# Interface Mutants of a Nanobody Against a Fish Gamma-Crystallin

## Starting design

The target is gamma-crystallin M2-like protein from Clupeocephala, a large group of bony fishes; gamma-crystallins are structural proteins of the eye lens. The sequence used may be one domain of the protein. All structures and binding outcomes here are computed predictions, not laboratory measurements.

Target sequence: MGKIIFYEGRNFQGRHWECSSDCMDTFRHFNCCNSIRVSGGHWVAYEKPYYMGYQYILGPGEYPDYHCWMGFNNCIRSCQMFPPVLRQVIA

The binder is a nanobody, numbered sequentially along the chain shown.

Starting binder sequence: EVQLVESGGGLVQTGGSLRLSCTASGSLSSFYSMGWYRQVPGTQYELVAGIQPFNFLIYEDSVKGRFTISRDNAKNTLYLQMNSLKPEDTGMYYCAGYNRSTGSLSWGQGTQVTVSS

This is the structural model for those sequences.
Amino acid sequence: MGKIIFYEGRNFQGRHWECSSDCMDTFRHFNCCNSIRVSGGHWVAYEKPYYMGYQYILGPGEYPDYHCWMGFNNCIRSCQMFPPVLRQVIA
Amino acid sequence: EVQLVESGGGLVQTGGSLRLSCTASGSLSSFYSMGWYRQVPGTQYELVAGIQPFNFLIYEDSVKGRFTISRDNAKNTLYLQMNSLKPEDTGMYYCAGYNRSTGSLSWGQGTQVTVSS
């Protein structure tokens, strides 16, 4: 089982929060997200709470700036583990 | 390490079309994600469109339905087909790619798109 770590600053600086399960709203954990580490699995990070807004796919690795996940901005307000349901996403 | 070179920009009238190309000096498969950004002088870069893993495509709301991002791995080229162009689409367009293995974000030098009324 993998984890995702959200950092407020670039290059894994500043306040951070580690998540190992789905989170409907990250509001109380951080204000913005400018870097991410994923220890395992794939995650979907969402711009808005309750899995809404722009969505970003993040596999294992380091993402030192929000441009590294093709983010429109530094807003991430929810996340969930990405199961192998790719044909459902397309449909 | 991998260099990105954009081409296909130019001057076009409102309602016109352009296709931008971004050719990599190495394999596009080395990039975890790729996208097109644009900048009007005096403003921040803004993402226009991106390709994420599993071929998930994302678009800025203002270009949705008008622009199409795609790539051809055999040609090591990322494309942006821009239709129904508007004056507010004017800007310098940059190709970018993130290589997760090296942790590096590569940027091209940009290609100018100018949409006249």

In the model, all three binder loops and part of the framework meet the target. In CDR1, the side chains of Tyr32 and Ser33 hydrogen-bond to the backbone of target Gly59 and Cys68. In CDR2, Phe54 lies among target His42, Ile57 and Phe82, with Pro53, Phe56 and Ile58 adding apolar contacts nearby. In CDR3, Tyr98 bonds through its side chain to the backbone of target Glu62 and rests against Tyr63, Pro64 and Cys68, while Arg100 bonds to the backbone of Pro60. From the framework, Leu47 covers target Met70 and Phe72, and the backbone of Asp61 bonds to Tyr54.

## 1. Phe54Tyr/Tyr98Arg

This mutant combines a swap in CDR2 with one in CDR3. Phe54 sits among target His42, Ile57 and Phe82; Tyr98 bonds to the Glu62 backbone and lies against Tyr63, Pro64 and Cys68.

It seems that Phe54Tyr/Tyr98Arg, when placed in the parent sequence, is highly unfavorable to predicted binding. The model finds no dependable placement, so there are no new contacts to interpret. Arginine lacks tyrosine's aromatic ring, a possible factor, but the two swaps cannot be separated. The parent sequence is unchanged.

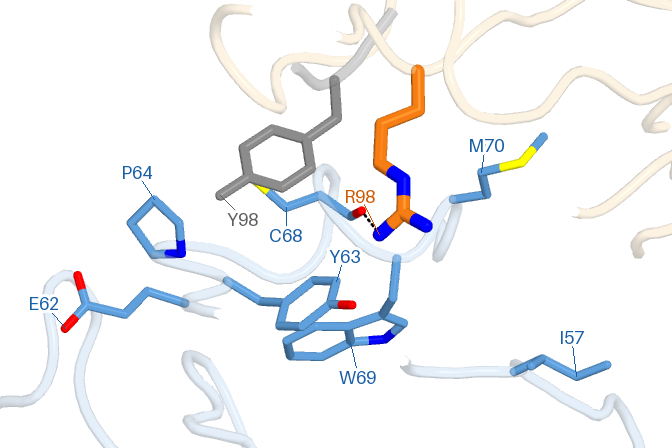
Close-up of Tyr98Arg, with the old side chain gray, the new one orange, and target residues including Glu62, Tyr63 and Cys68 blue. Only one of the repeated predictions is pictured each time, with dashes for its possible hydrogen bonds; some don't hold up in repeat predictions, and the text doesn't count them.

## 2. Ala96Gly

Ala96, in CDR3, only grazes target Met70. The swap to glycine removes its small side chain.

Mutant Ala96Gly; predicted target binding is preserved. Gly96 has no steady contact with the target. Elsewhere, binder Leu105 comes to rest against Cys68, while Gln52 loses its contact with Tyr56. The likely reason for the small effect is that so little side chain was involved. The parent sequence is kept.

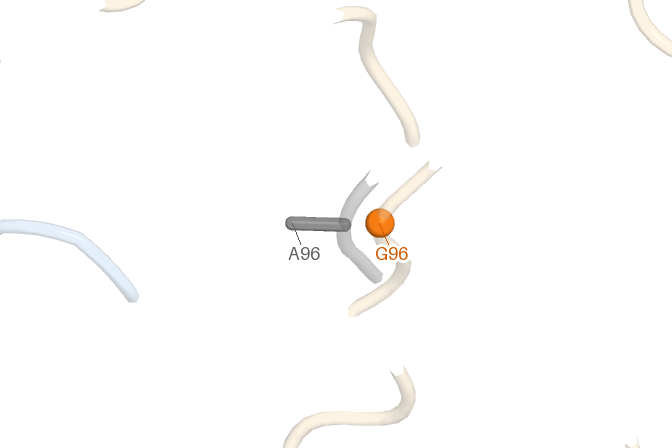
Close-up of Ala96Gly, where no target residue is near enough to be drawn.

## 3. Gln52Tyr/Tyr98Trp

Gln52, in CDR2, touches target Tyr56, and its side chain bonds to the backbone of Trp69. Tyr98 makes its usual contacts with Glu62, Tyr63, Pro64 and Cys68. Both become larger aromatic residues.

Entry — Gln52Tyr/Tyr98Trp, binder against the target: a large predicted regression from the parent sequence. No trustworthy arrangement emerges from the model. Added bulk at either position may be hard to accommodate, though the pair does not show which swap matters more. The parent sequence stands.

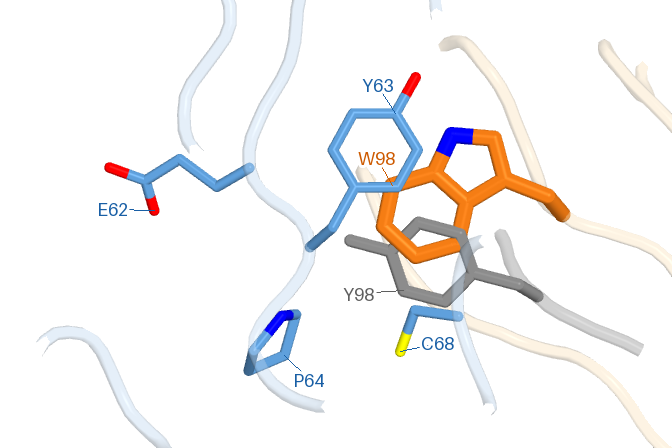
Close-up of Tyr98Trp with target residues Glu62, Tyr63, Pro64 and Cys68.

## 4. Tyr59Gly/Tyr98Ile

Tyr59, at the end of CDR2, skims target Tyr54 and Phe72. Tyr98 again supplies the bond to the Glu62 backbone and the contacts around it. This mutant replaces the first with glycine and the second with isoleucine.

Given Tyr59Gly/Tyr98Ile, the model would expect binding that is greatly diminished. It offers no reliable new contacts. Isoleucine's side chain cannot hydrogen-bond, so the link from position 98 to Glu62 cannot be kept in its old form; the share due to Tyr59Gly is unknown. The parent sequence remains as before.

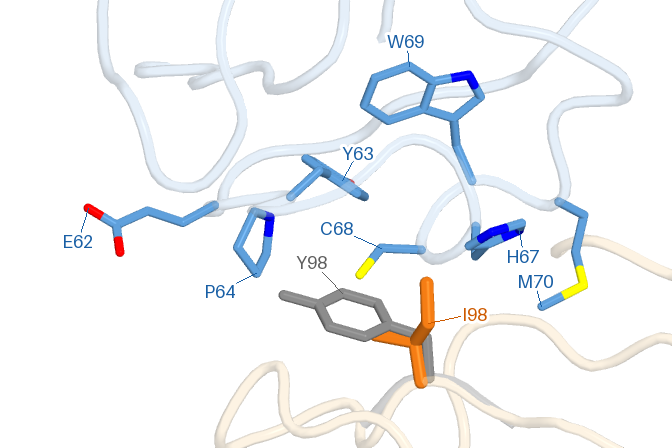
Close-up of Tyr98Ile, laid onto the earlier design's pose, with target residues including Glu62, Tyr63 and Cys68.

## 5. Arg100Val

Arg100, in CDR3, uses its side chain to bond to the backbone of target Pro60. Valine is smaller, uncharged and unable to make that bond.

It seems that Arg100Val, when placed in the parent sequence, is favorable to predicted binding. Val100 rests against target Gly61 and Tyr63. Nearby, binder Tyr32 gains a hydrogen bond to His42 and contact with Gly59, though Ser33 loses contact with Met70. A compact apolar side chain probably suits this surface better than a long charged one. Arg100Val is carried forward into the parent sequence.

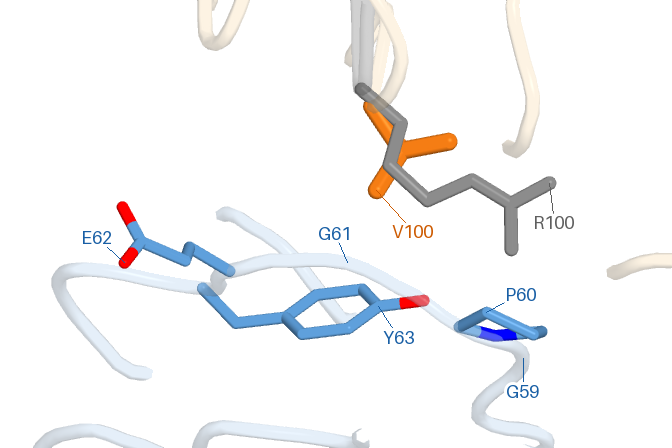
Close-up of Arg100Val with target residues including Pro60, Gly61 and Tyr63.

## 6. Tyr98Leu/Val100Phe

Two CDR3 neighbors change together. Tyr98 bonds to the Glu62 backbone and touches target Tyr63, Pro64 and Cys68; Val100 lies against Gly61 and Tyr63.

Mutant Tyr98Leu/Val100Phe; predicted target binding is strongly diminished. The modelled placement is too uncertain to read contacts from. Leucine cannot replace tyrosine's side-chain hydrogen bond, which may contribute, but the effect of the larger Phe100 is not isolated. The parent sequence keeps Tyr98 and Val100.

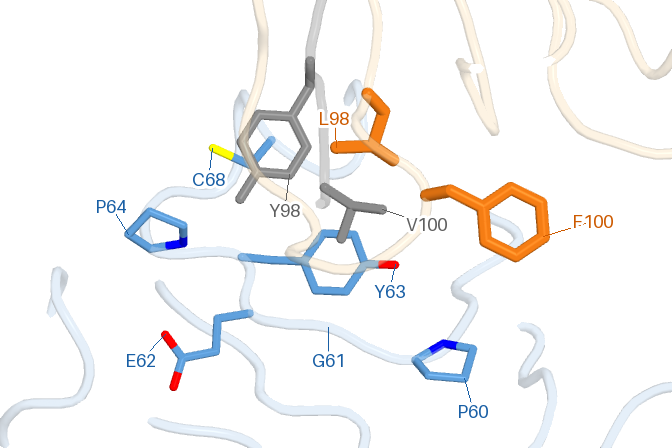
Close-up of Tyr98Leu/Val100Phe with target residues including Gly61, Glu62 and Tyr63.

## 7. Gly35Phe/Phe54Gln

Gly35, at the end of CDR1, grazes target Met70. Phe54 lies among His42, Ile57 and Phe82. One swap adds a large ring, and the other exchanges a ring for a polar amide.

Entry — Gly35Phe/Phe54Gln, binder against the target: a large predicted regression from the parent sequence. The model does not settle on a credible pose. Glutamine is a poor chemical match for the apolar Ile57 and Phe82, but bulk at position 35 could matter equally. Neither swap is retained.

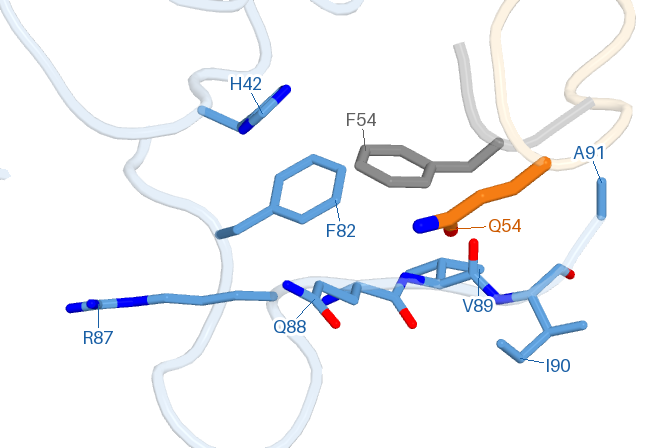
Close-up of Phe54Gln, laid onto the earlier design's pose, with target residues including His42, Phe82 and Ile90.

## 8. Pro53Asn/Tyr59Lys

Pro53 rests against target Ile57, and Tyr59 brushes Tyr54 and Phe72. Both CDR2 residues become more polar.

Given Pro53Asn/Tyr59Lys, the model would expect binding that is essentially unaltered. Asn53 now only skims Ile57, while Lys59 grazes the same two residues as Tyr59 did. Binder Gln52 gains a bond to the Ile57 backbone, Tyr32 touches Ile57 and Ser33 touches Met70; Ile58 loses contact with Tyr54. These gains and losses may offset one another. The parent sequence is kept.

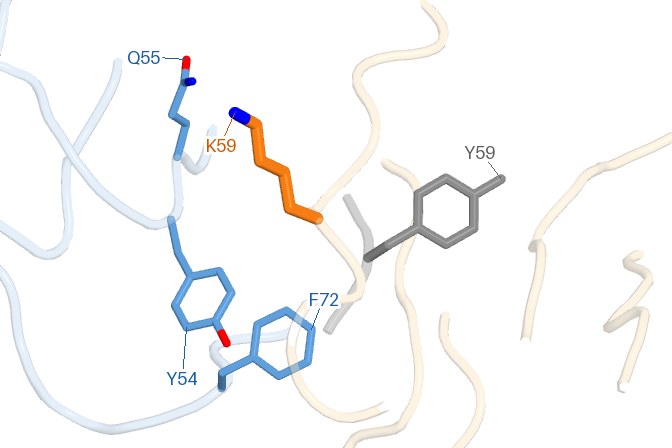
Close-up of Tyr59Lys with target residues Tyr54, Gln55 and Phe72.

## 9. Tyr98Asn

Here Tyr98 changes alone. Its side chain bonds to the Glu62 backbone, and its ring covers target Tyr63, Pro64 and Cys68. Asparagine is polar but much smaller.

It seems that Tyr98Asn, when placed in the parent sequence, is unfavorable to predicted binding. Asn98 bonds to the backbone of Cys68 instead, and binder Gln52 gains a bond to the Ile57 backbone. Those bonds apparently do not make up for the lost aromatic surface. Tyr98 stays in the parent sequence.

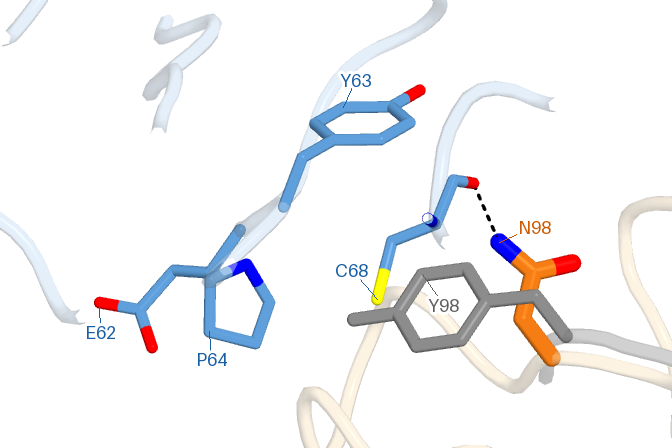
Close-up of Tyr98Asn with target residues Glu62, Tyr63, Pro64 and Cys68.

## 10. Phe54Val

Phe54 changes alone, from a broad ring in contact with target His42, Ile57 and Phe82 to a small branched side chain.

Mutant Phe54Val; predicted target binding is diminished. Val54 meets Ile90 rather than the three former partners, and binder Tyr32 loses its hydrogen bond to His42. Valine is still apolar, so the smaller size and missing ring are the likelier problem. The parent sequence retains Phe54.

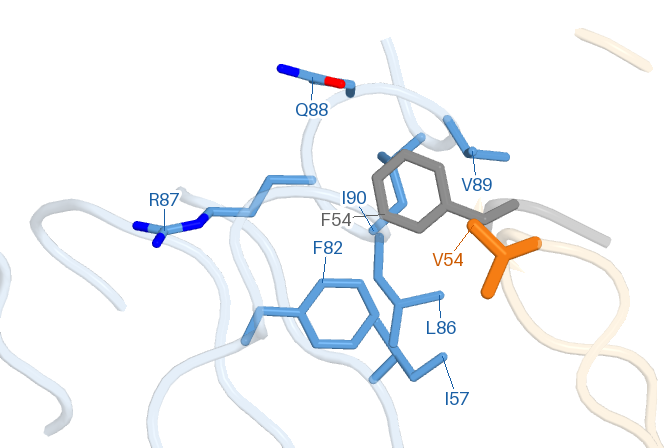
Close-up of Phe54Val with target residues including Ile57, Phe82 and Ile90.

## 11. Met34Val/Gly103Thr

Met34, in CDR1, skims target Met70. Gly103, in CDR3, has no steady target contact.

Entry — Met34Val/Gly103Thr, binder against the target: a predicted improvement on the parent sequence. Val34 still only grazes Met70, and Thr103 just reaches Glu62. Larger changes appear nearby: Tyr32 trades its bond to His42 for one to the Ile57 backbone, Gln52 also bonds to that backbone, and Ser33 touches Met70. The benefit may be indirect, and the pair does not show which swap brings it. Both join the parent sequence.

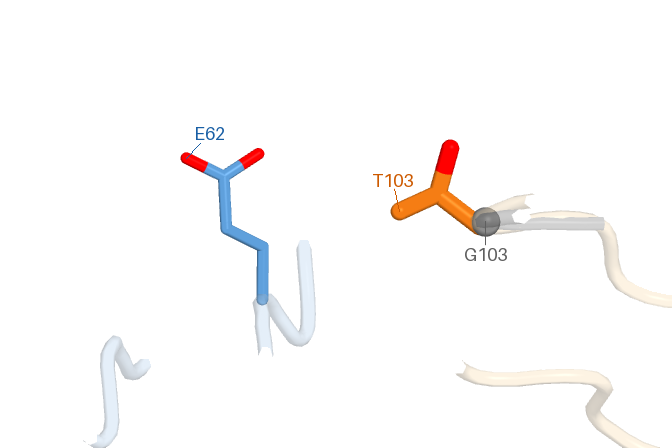
Close-up of Gly103Thr with target residue Glu62.

## 12. Phe54Leu/Thr103Trp

Phe54 contacts target His42, Ile57 and Phe82, while Thr103 lightly touches Glu62. This mutant shrinks the first side chain and greatly enlarges the second.

Given Phe54Leu/Thr103Trp, the model would expect binding that is greatly diminished. Leu54 keeps His42 and Phe82 but loses Ile57. Trp103 gains Phe12 and a hydrogen bond to Glu62. Tyr32 returns to bonding with His42, and both Tyr32 and Gln52 give up their bonds to the Ile57 backbone. The new tryptophan contacts make so large a drop hard to explain. The parent sequence is unchanged.

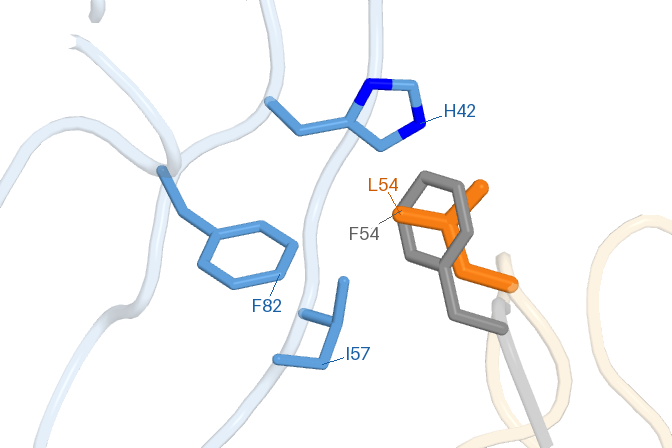
Close-up of Phe54Leu with target residues His42, Ile57 and Phe82.

## 13. Tyr98Leu

This swap now appears alone. In the current parent sequence, Tyr98 bonds to the Glu62 backbone and lies against target Tyr63 and Cys68.

It seems that Tyr98Leu, when placed in the parent sequence, is highly unfavorable to predicted binding. Leu98 merely skims Tyr63 and Cys68. Tyr32 loses Tyr63, and Val100 loses both Gly61 and Tyr63, although Leu105 gains His67. Leucine offers neither an aromatic ring nor a hydrogen-bonding side chain, which plausibly accounts for the loss. Tyr98 remains.

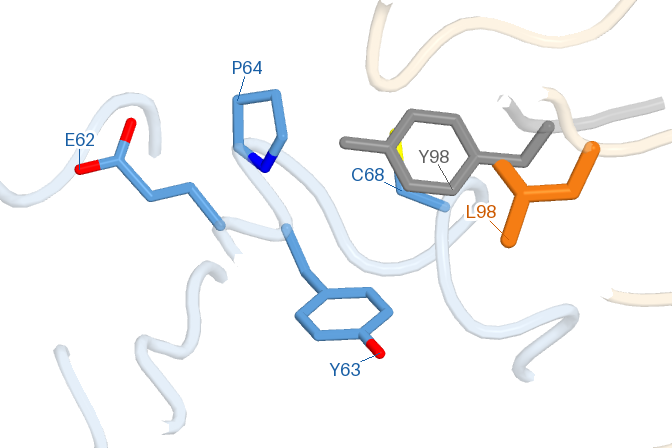
Close-up of Tyr98Leu with target residues Glu62, Tyr63, Pro64 and Cys68.

## 14. Ser33Arg/Tyr98Asp

Ser33 rests against target Met70; Tyr98 holds the Glu62 backbone and touches Tyr63 and Cys68. Both positions receive charged residues.

Mutant Ser33Arg/Tyr98Asp; predicted target binding is strongly diminished. Arg33 reaches more of the target, touching Trp69 and Met70 and bonding to the Ile57 backbone. Asp98, however, only grazes Cys68, and Tyr32 exchanges several contacts for a bond to His42. Aspartate's lack of an aromatic surface may outweigh what Arg33 adds, though the pair leaves this open. Neither swap is carried forward.

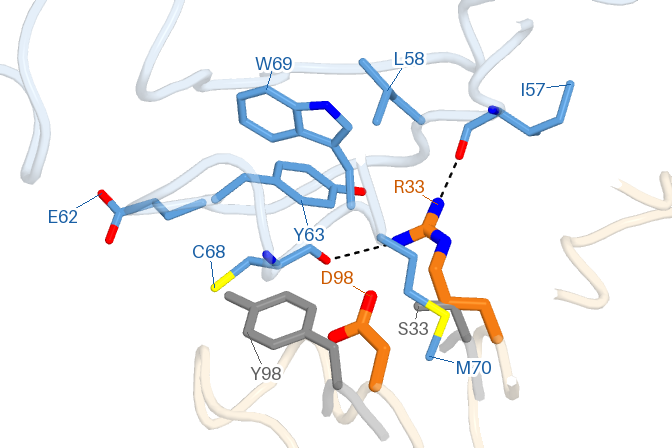
Close-up of Ser33Arg/Tyr98Asp with target residues including Ile57, Glu62, Tyr63 and Trp69.

## 15. Tyr59Ile/Val100Tyr

Tyr59 skims target Tyr54 and Phe72, and Val100 lies against Gly61 and Tyr63.

Entry — Tyr59Ile/Val100Tyr, binder against the target: a predicted regression from the parent sequence. Ile59 grazes the same residues as before. Tyr100 shifts to Pro60, and Tyr32 loses its bond to the Ile57 backbone. The larger side chain at position 100 may fit this area less well than valine, but the swaps are not separated. The parent sequence keeps Tyr59 and Val100.

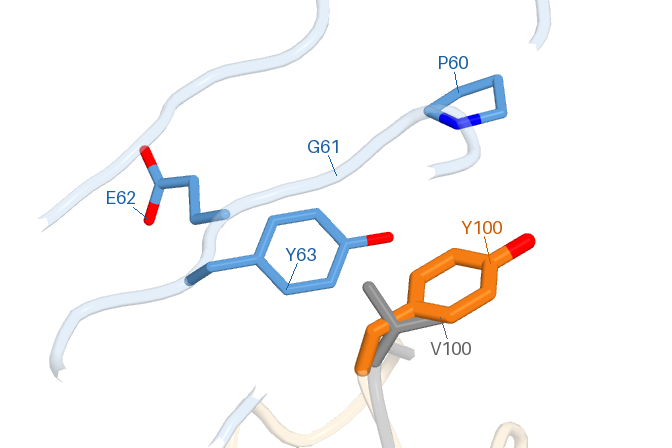
Close-up of Val100Tyr with target residues Pro60, Gly61, Glu62 and Tyr63.

## 16. Tyr32Asp/Ser33Asn

These CDR1 neighbors change together. Tyr32 bonds to the backbone of target Ile57 and Gly59 and also touches Leu58 and Tyr63. Ser33 rests against Met70.

Given Tyr32Asp/Ser33Asn, the model would expect binding that is improved. Asp32 has no steady contact, so everything Tyr32 reached is given up. Asn33 keeps Met70 and bonds to the Cys68 backbone, while binder Trp107 gains His67. Asparagine's polar side chain suits that exposed backbone, but the contacts do not fully explain a gain despite the loss of Tyr32. Both swaps enter the parent sequence.

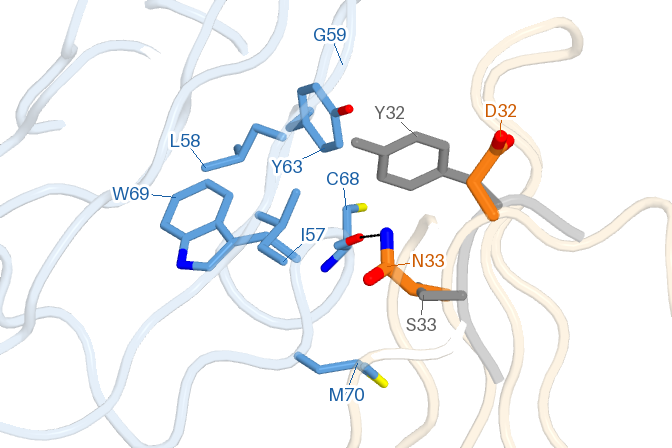
Close-up of Tyr32Asp/Ser33Asn with target residues including Ile57, Gly59, Cys68 and Met70.

## 17. Ser101Ala/Ser104Thr

Both serines lie in CDR3, and neither has a steady target contact.

It seems that Ser101Ala/Ser104Thr, when placed in the parent sequence, is inconsequential for predicted binding. Ala101 and Thr104 also stay clear of the target. Small changes away from the interface would be expected to matter little. The parent sequence is kept.

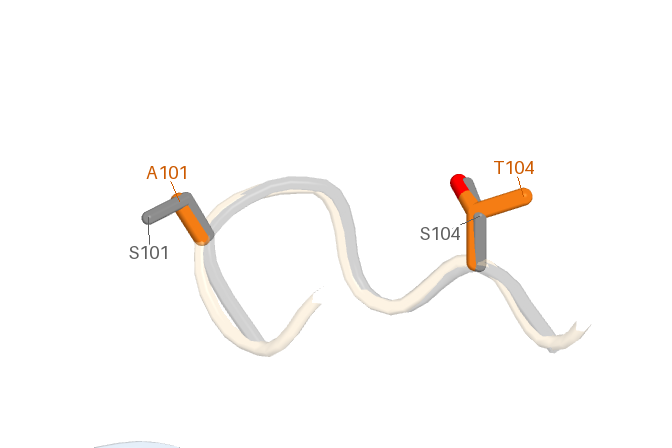
Close-up of Ser101Ala/Ser104Thr, where no target residue is near enough to be drawn.

## Final design

The best predicted design is the parent sequence established by Tyr32Asp/Ser33Asn, which also carries Arg100Val and Met34Val/Gly103Thr. Its predicted binding is far better than that of the starting design.

Final binder sequence: EVQLVESGGGLVQTGGSLRLSCTASGSLSSFDNVGWYRQVPGTQYELVAGIQPFNFLIYEDSVKGRFTISRDNAKNTLYLQMNSLKPEDTGMYYCAGYNVSTTSLSWGQGTQVTVSS

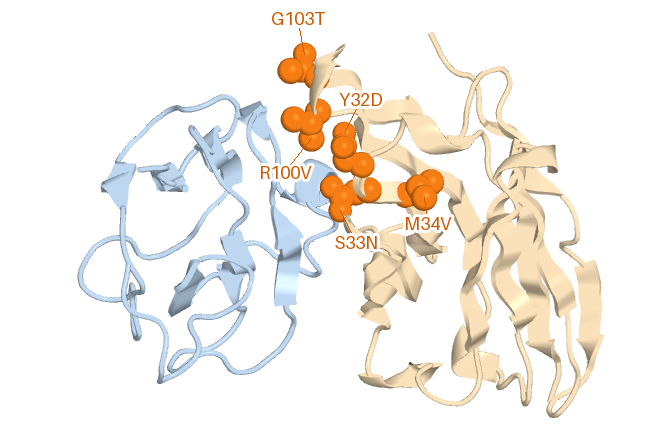
The whole final complex, with the target pale blue, the binder pale orange, and side chains that differ from the start shown as orange spheres.

## What this target wants from a binder

The predictions favor a tyrosine at binder position 98, where a ring covers target Tyr63, Pro64 and Cys68 and the side chain bonds to the Glu62 backbone. Every replacement tried there accompanies weaker predicted binding; asparagine and leucine show this alone, while the others came with second swaps.

Position 54 favors a large aromatic side chain among target His42, Ile57 and Phe82. Valine alone is predicted to be worse. Tyrosine, glutamine and leucine also appear in weaker mutants, but only in pairs.

At position 100, the predictions favor compact, apolar valine over arginine beside target Gly61 and Tyr63. Larger aromatics look less promising, though neither was tested alone. At position 33, asparagine can bond to the Cys68 backbone while touching Met70, but its benefit is not separated from that of Asp32.

Around these positions, Pro53, Phe56, Ile58 and Leu47 supply apolar contact with target Ile57, Phe82, Tyr56, Met70 and Phe72, while Gln52 bonds to the backbone of Gln55 and Ile57. The predictions advise against giving up the ring at position 98 or shrinking the one at position 54, even when a new hydrogen bond or contact appears in exchange. Small swaps at positions 96, 101 and 104 leave predicted binding about the same, so they offer more freedom than the central contacts.